# Mutating a Minibinder Against TolC

The target was the outer membrane protein TolC from Selenomonadales, possibly a single domain of it.

Target sequence: MTEAQKRFISTKTAIAQAEEDLFIAQEKYKIGSGIILDIIDAQLALSTAKLNYISAQYDYARYKAELENAMGIDAEMGGSANE

Starting binder sequence: DDRRRERRRQLRRLRSLINQLKSQAGSLIDELDAVKDDADDDDDDTKELADDLLSSVDDVEGTINKIDKLLKILEDSDDDEDDIEKFEEILRNI

Computed backbone of the complex, before any changes:
């Protein structure tokens, strides 16, 4: 388990929470117990969570590619040393 | 007066968040475009992932732009009562 995997899971969970919060803010506004600024704030929180999730997906893919390169570099160095 | 000042502070905070999100989205687009440009011609998996993520960032930018329009309505109107119908119409399109 890696830090990138933890962040990926955490950001996906944050999206679900932000979607729930937005729904609640919308429902409160419809019944007169909330204000418009609460909906805007919840929408921006959801947008933030989505950008963080996209960043975590990119970081995970980049980490995986860097790990594969390091393993390939190590194999080449080992082969040279056998000469 | 205090309530009006507090509302104005909230609007400024939300505008600052919009600007910060636009900057974050722009940086992601630049990085993802670079990934596509650097990928080998036959690396379809990397190009497909980059395209999927770019599409997702574009969707978020569309939402941010709609929120920016809503915020401008609120900033231009210090009184929300007369603009409620207009504001709700925009909300339905988000």
């Amino acid at each position: 388990m890696t830090e990138a995997q933890k962040r990926f899971i955490s950001t996906k969970t944050a999206i679900a929470q932000a979607e729930e919060d937005l729904f609640i803010a919308q429902e409160k506004y419809k019944i007169g117990s909330g204000i418009i600024l609460d909906i805007i704030d919840a929408q921006l929180a959801l947008s933030t969570a989505k950008l963080n999730y996209i960043s975590a997906q990119y970081d995970y893919a980049r980490y995986k590619a860097e790990l594969e390169n390091a393993m390939g570099i190590d194999a080449e160095m080992g082969g040279s040393a056998n000469e | 007066d205090d309530r009006r000042r507090e509302r104005r502070r909230q609007l400024r905070r939300l505008r600052s968040l919009i600007n910060q999100l636009k900057s974050q989205a722009g940086s992601l687009i630049d990085e993802l475009d670079a990934v596509k440009d650097d990928a080998d011609d036959d690396d379809d998996d990397t190009k497909e992932l980059a395209d999927d993520l770019l599409s997702s960032v574009d969707d978020v930018e569309g939402t941010i732009n709609k929120i920016d329009k809503l915020l401008k309505i609120l900033e231009d109107s210090d009184d929300d009562e007369d603009d409620i119908e207009k504001f709700e119409e925009i909300l339905r399109n988000i």

All structures and binding effects here were computed rather than measured, and they may be mistaken.

## Variant 1

The binder mutations Q10R and A50L increased predicted affinity over the starting design. In helix 1, Q10 had only rested against target L37. R10 kept that contact and added salt bridges to target D38 and D41. L50, in helix 2, made no lasting target contact, while binder E31 gained a hydrogen bond to target Y58. Charge pairing was the likeliest source of the gain, although neither mutation was tested alone. This variant became the reference.

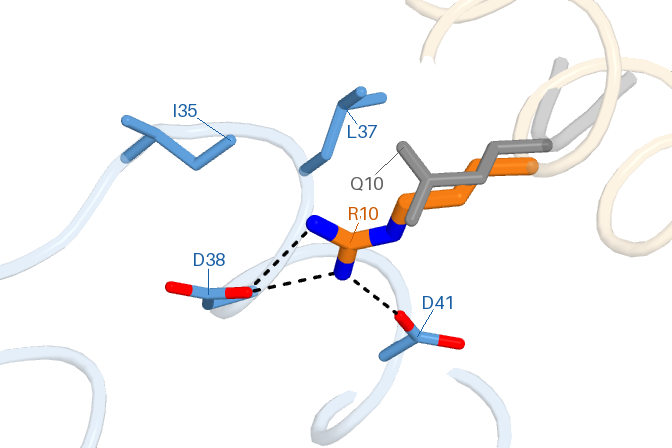
Q10R is shown with target I35, L37, D38 and D41, with the old side chain gray, the new one orange and target residues blue. Dashes in these pictures mark polar contacts in a single prediction; the text follows the consensus of the predictions, so the two can differ.

## Variant 2

With L14H, Q24I and V60I, computed binding went down sharply. H14 still touched target I40 and L44 and formed a hydrogen bond to D41, but placed a polar ring against two greasy side chains. I24 could not make glutamine's hydrogen bond to target N52. I60 kept valine's partners, while binder L53 lost target Q57 and Y58. Any of the three mutations could have contributed, and none was kept.

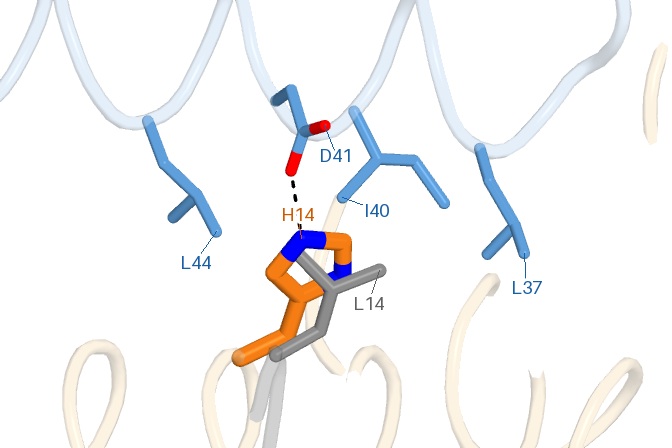
Binder L14H is drawn with target L37, I40, D41 and L44.

## Variant 3

L53E with F87N was predicted to destabilize the complex. In helix 2, L53 had lain against target I54, Q57 and Y58, whereas E53 reached only I54. A carboxylate, costly to strip of water, probably suited this largely nonpolar patch poorly. In helix 3, N87 still met target I36, but binder E88 lost its hydrogen bond to target Y29. The reference stood.

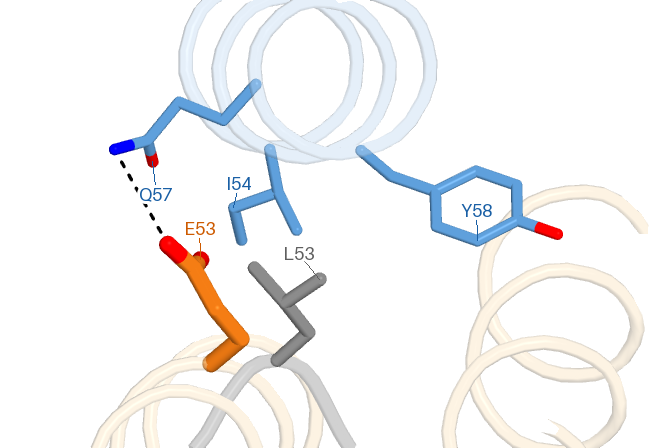
Binder L53E appears beside target I54, Q57 and Y58.

## Variant 4

The combination of L14F, S56D and T63D scored level with the reference. F14 preserved leucine's contacts with target I40, D41 and L44 and extended to L37, suggesting room for a nonpolar ring. In helix 2, D56 stayed against target I54, while D63 only grazed target Q43, which threonine had contacted. The mutations were not retained.

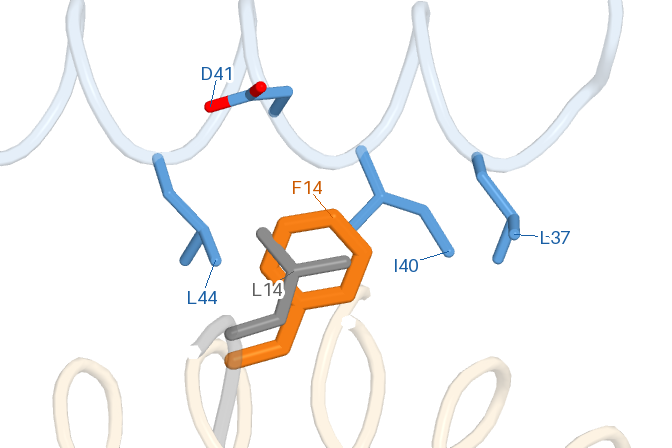
Target L37, I40, D41 and L44 are shown around binder L14F.

## Variant 5

L11I and L53I made the design less likely to bind, by the model. I11 settled more firmly against target L37, but I53 lost target Q57 and Y58 and scarcely reached I54. Binder Q24 also lost its hydrogen bond to target N52. Isoleucine is as hydrophobic as leucine but branches nearer the backbone, so position 53 seemed to depend on shape too. Both mutations were dropped.

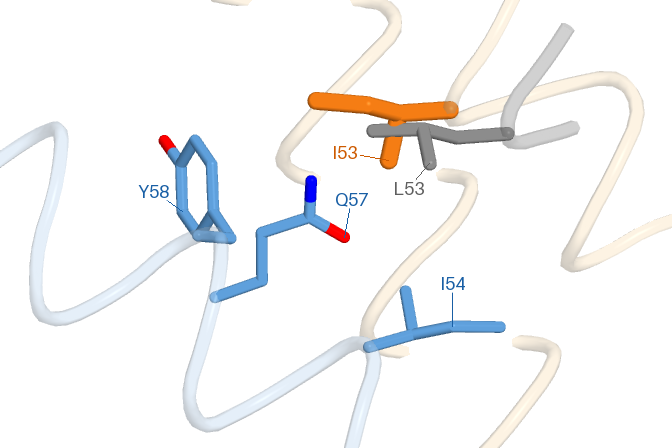
Binder L53I is shown near target I54, Q57 and Y58.

## Variant 6

Predicted affinity decreased with L28Y and V35I, both in helix 1. Y28 left target I54 for L51 and S55, and I35 added target R62 to valine's contact with Y58. Nearby, binder Q24 and A25 lost their hold on target L51, and the hydrogen bond to target N52 disappeared. The added bulk may have propped this stretch of helix away from the target. The reference was unchanged.

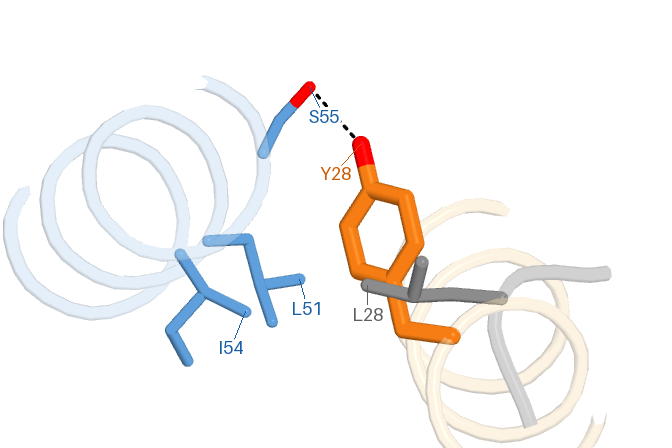
Binder L28Y is drawn alongside target L51, I54 and S55.

## Variant 7

S56D, I84D and F87Y left computed binding about where it was. D56 again met target I54. In helix 3, D84 exchanged isoleucine's contact with target I36 for a hydrogen bond to target Y29, while binder E88 lost its own bond to that tyrosine. Y87 stayed on target I36. One polar link had apparently replaced another, and the variant was set aside.

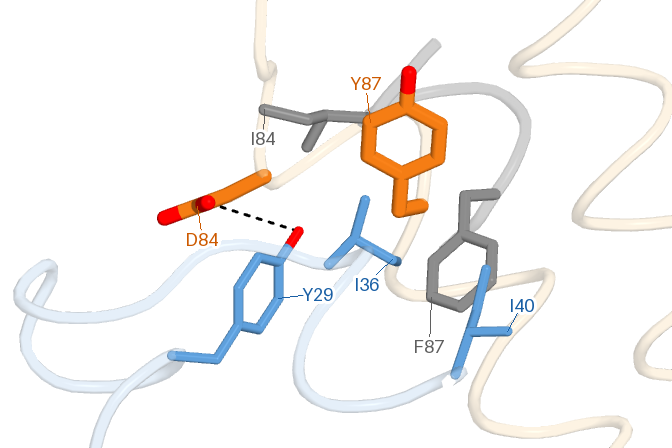
Binder F87Y and I84D are shown with target Y29, I36 and I40.

## Variant 8

G26S, I84D and F87K had no clear effect on predicted affinity. Position 26 stayed out of the interface, and this time D84 found no stable partner. K87 still touched target I36, plausibly through its hydrocarbon stem, and binder L70 and L74 gained contacts there too. Position 87 therefore did not seem to need an aromatic ring. The reference remained.

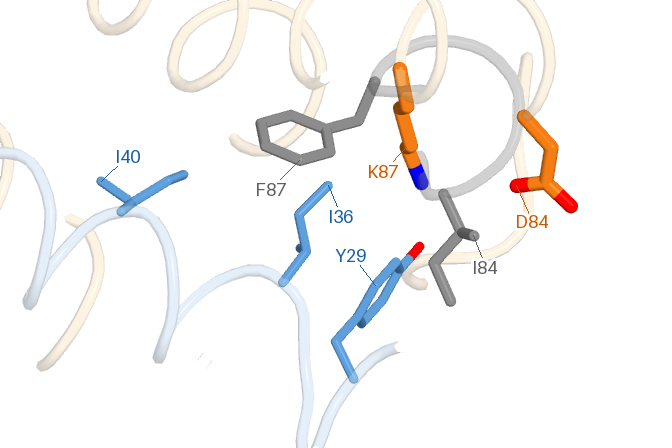
Target Y29, I36 and I40 accompany binder F87K and I84D.

## Variant 9

The helix 1 mutations R10A, L11A and L21K scored below the reference. A10 gave up both salt bridges, and A11 lost leucine's faint contact with target L37. L21 had spanned target L44, T48 and L51, but K21 met only T48. Charge pairing and hydrophobic contact were lost together, so their effects could not be separated. None of the three was carried forward.

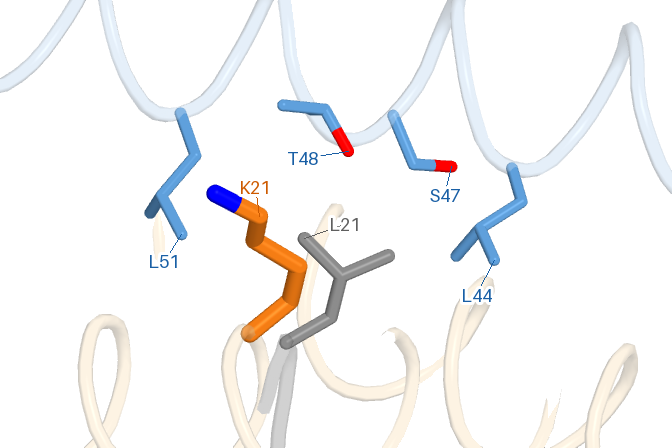
Binder L21K appears with target L44, S47, T48 and L51.

## Variant 10

With L14I and L74Y, the design was about as likely to bind, by the model. I14 reproduced leucine's contacts with target I40, D41 and L44. In helix 2, Y74 leaned on target I36 and L37, which leucine had only brushed. Binder Q24 lost its hydrogen bond to target N52, suggesting that this bond was dispensable or its loss was offset. The reference was retained.

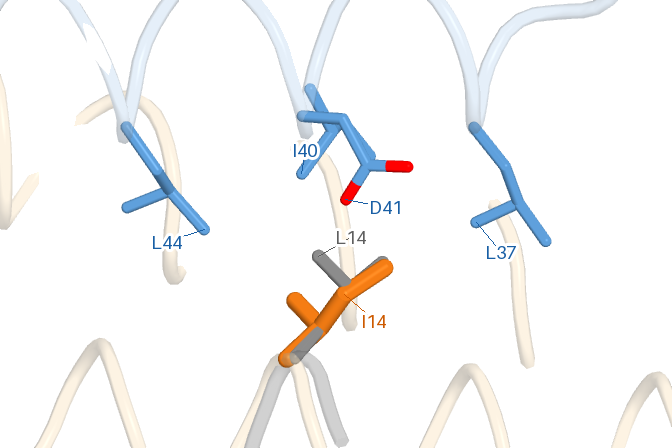
Binder L14I is seen beside target L37, I40, D41 and L44.

## Variant 11

R7W, I18M and A25T, all in helix 1, were predicted to leave the stability of the complex essentially unchanged. W7 made fuller contact with target L37 than arginine had, and M18 took isoleucine's place on target L44. T25, however, only skimmed target L51, and binder L17 and L21 slipped off target L44. Gains and losses may have cancelled, and the mutations were not adopted.

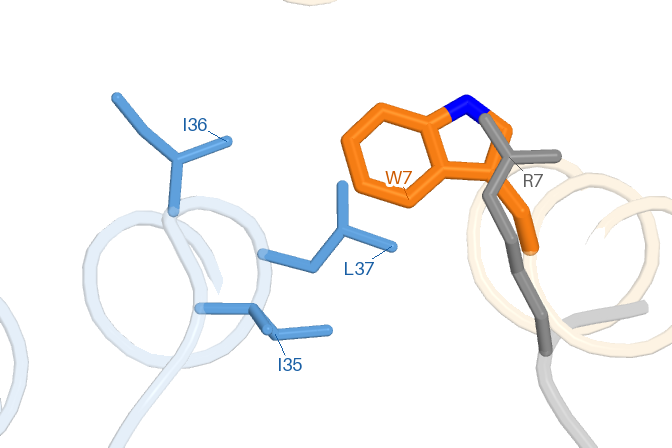
Binder R7W is drawn with target I35, I36 and L37.

## Variant 12

Computed binding held steady with L17M and E31M in helix 1. M17 lay against target L44 as leucine had, a conservative nonpolar exchange. M31 still touched target Y58 but lacked glutamate's hydrogen bond to it, so that bond appeared replaceable. The reference did not change.

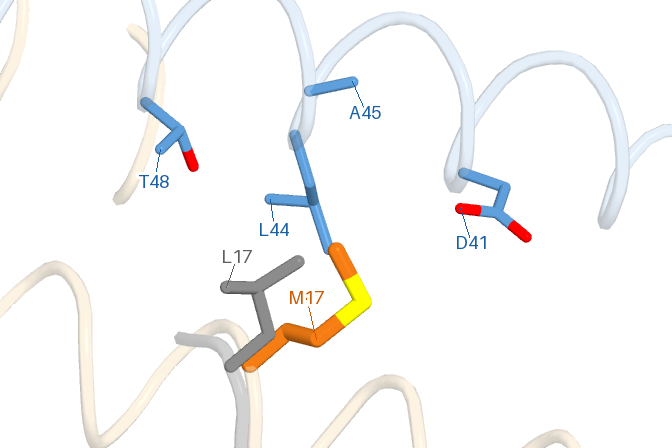
Binder L17M is shown near target D41, L44, A45 and T48.

## Variant 13

R10P, L14Y and E88Q together decreased predicted affinity. P10 touched target L37 but formed no salt bridges, and proline also tends to distort helices. Y14 kept leucine's partners and added a hydrogen bond to the backbone of target L37. Q88 lost contact with target Y29, although the hydrogen bond there had vanished without a net penalty in variants 4 and 7. Proline was thus a plausible but unproven cause, and the variant was discarded.

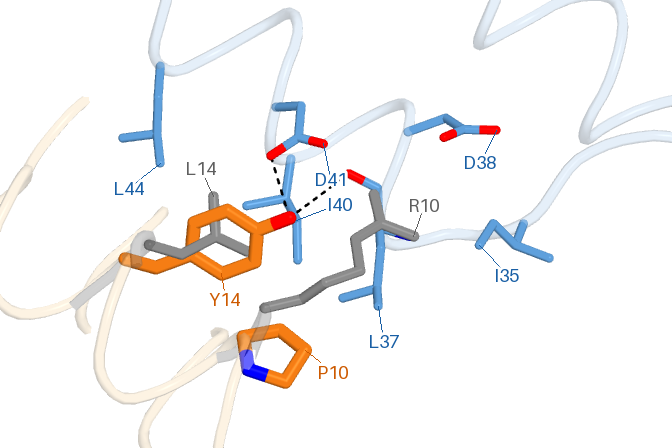
Binder L14Y and R10P appear with target I35, L37, D38, I40, D41 and L44.

## Variant 14

L21I, V35A and L49F were predicted to stabilize the complex. I21 kept target L44 but gave up T48 and L51, and the smaller A35 still reached target Y58. In helix 2, F49 rested on target A61, which leucine had hardly met. Binder L28 gained target S55 and binder L50 gained target Y58, whereas binder E31 lost its hydrogen bond and came near the like-charged target D59.

Trimming position 35 may have let the helices sit closer around target Y58, consistent with the decline when variant 6 enlarged it. The mixed contact changes did not settle the cause, however. This variant became the reference, with all three mutations joining Q10R and A50L.

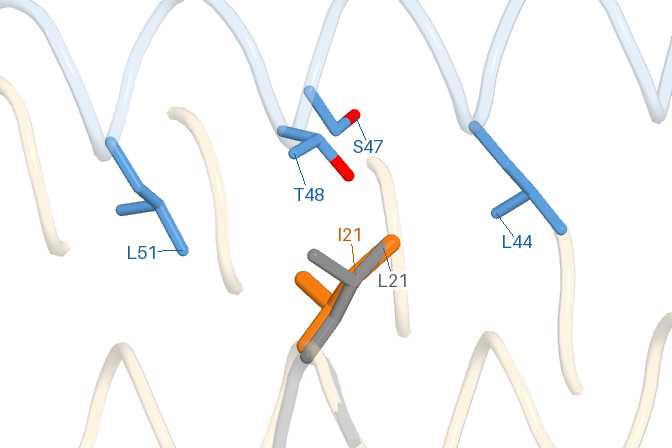
Binder L21I is drawn beside target L44, S47, T48 and L51.

## Variant 15

R10Y, F49D and L91V scored about the same as the new reference. Y10 replaced the salt bridges with hydrogen bonds to target D38 and the backbone of L37, while also touching D41. Position 10 therefore seemed to need polar reach more than charge itself. D49 lost target A61, which argued against F49 being essential. In helix 3, V91 kept target I36 but lost I39. These mutations were not kept.

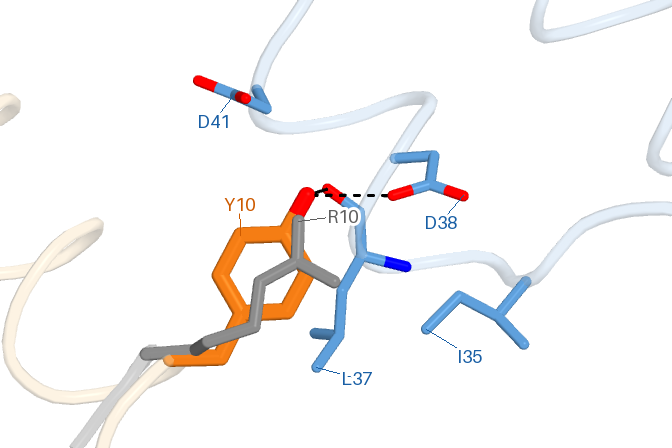
Target I35, L37, D38 and D41 are shown with binder R10Y.

## Variant 16

L28I and A39V produced no appreciable change in predicted affinity. I28 shifted from target I54 and S55 to L51, so a leucine-sized side chain appeared able to use either part of this surface. Position 39, in a loop, had no persistent target contact before or after. The reference stayed in place.

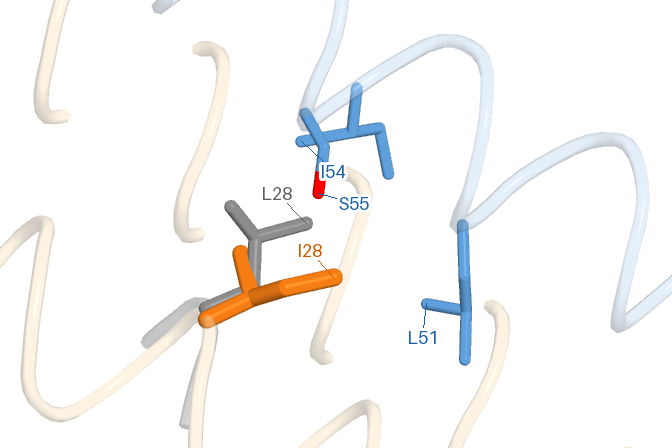
Binder L28I appears with target L51, I54 and S55.

## What the Predictions Favored

The best design was variant 14, carrying Q10R, L21I, V35A, L49F and A50L. It scored above the starting design, and its interface was modelled with confidence.

Final binder sequence: DDRRRERRRRLRRLRSLINQIKSQAGSLIDELDAAKDDADDDDDDTKEFLDDLLSSVDDVEGTINKIDKLLKILEDSDDDEDDIEKFEEILRNI

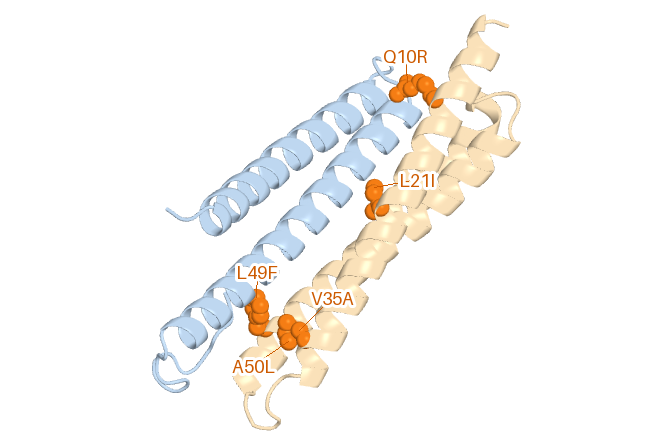
The final complex is shown with the target pale blue, the binder pale orange and side chains that differ from the start as orange spheres.

The predictions favored a binder that covered the target's hydrophobic stripe, from I36 through L44, L51 and I54 to Y58, and engaged the acidic pair D38 and D41. At binder position 10, that meant a long side chain able to make polar contacts, such as arginine or tyrosine. Binder positions 14, 17, 18 and 21 suited nonpolar side chains around target L44, with leucine, isoleucine and phenylalanine all accommodated at 14.

Farther along, the model favored leucine at binder position 53, against target I54, Q57 and Y58, leucine or isoleucine at 28, and a small residue at 35. Binder V60 and I67 covered the middle of the stripe, while positions 87 and 91 met target I36 and accepted more variety.

The substitutions to avoid were alanine or proline at binder position 10, lysine at 21, glutamate or isoleucine at 53, added bulk at 28 and 35, and above all the combination of L14H, Q24I and V60I. Because every variant combined mutations, these preferences remained inferences from predicted binding.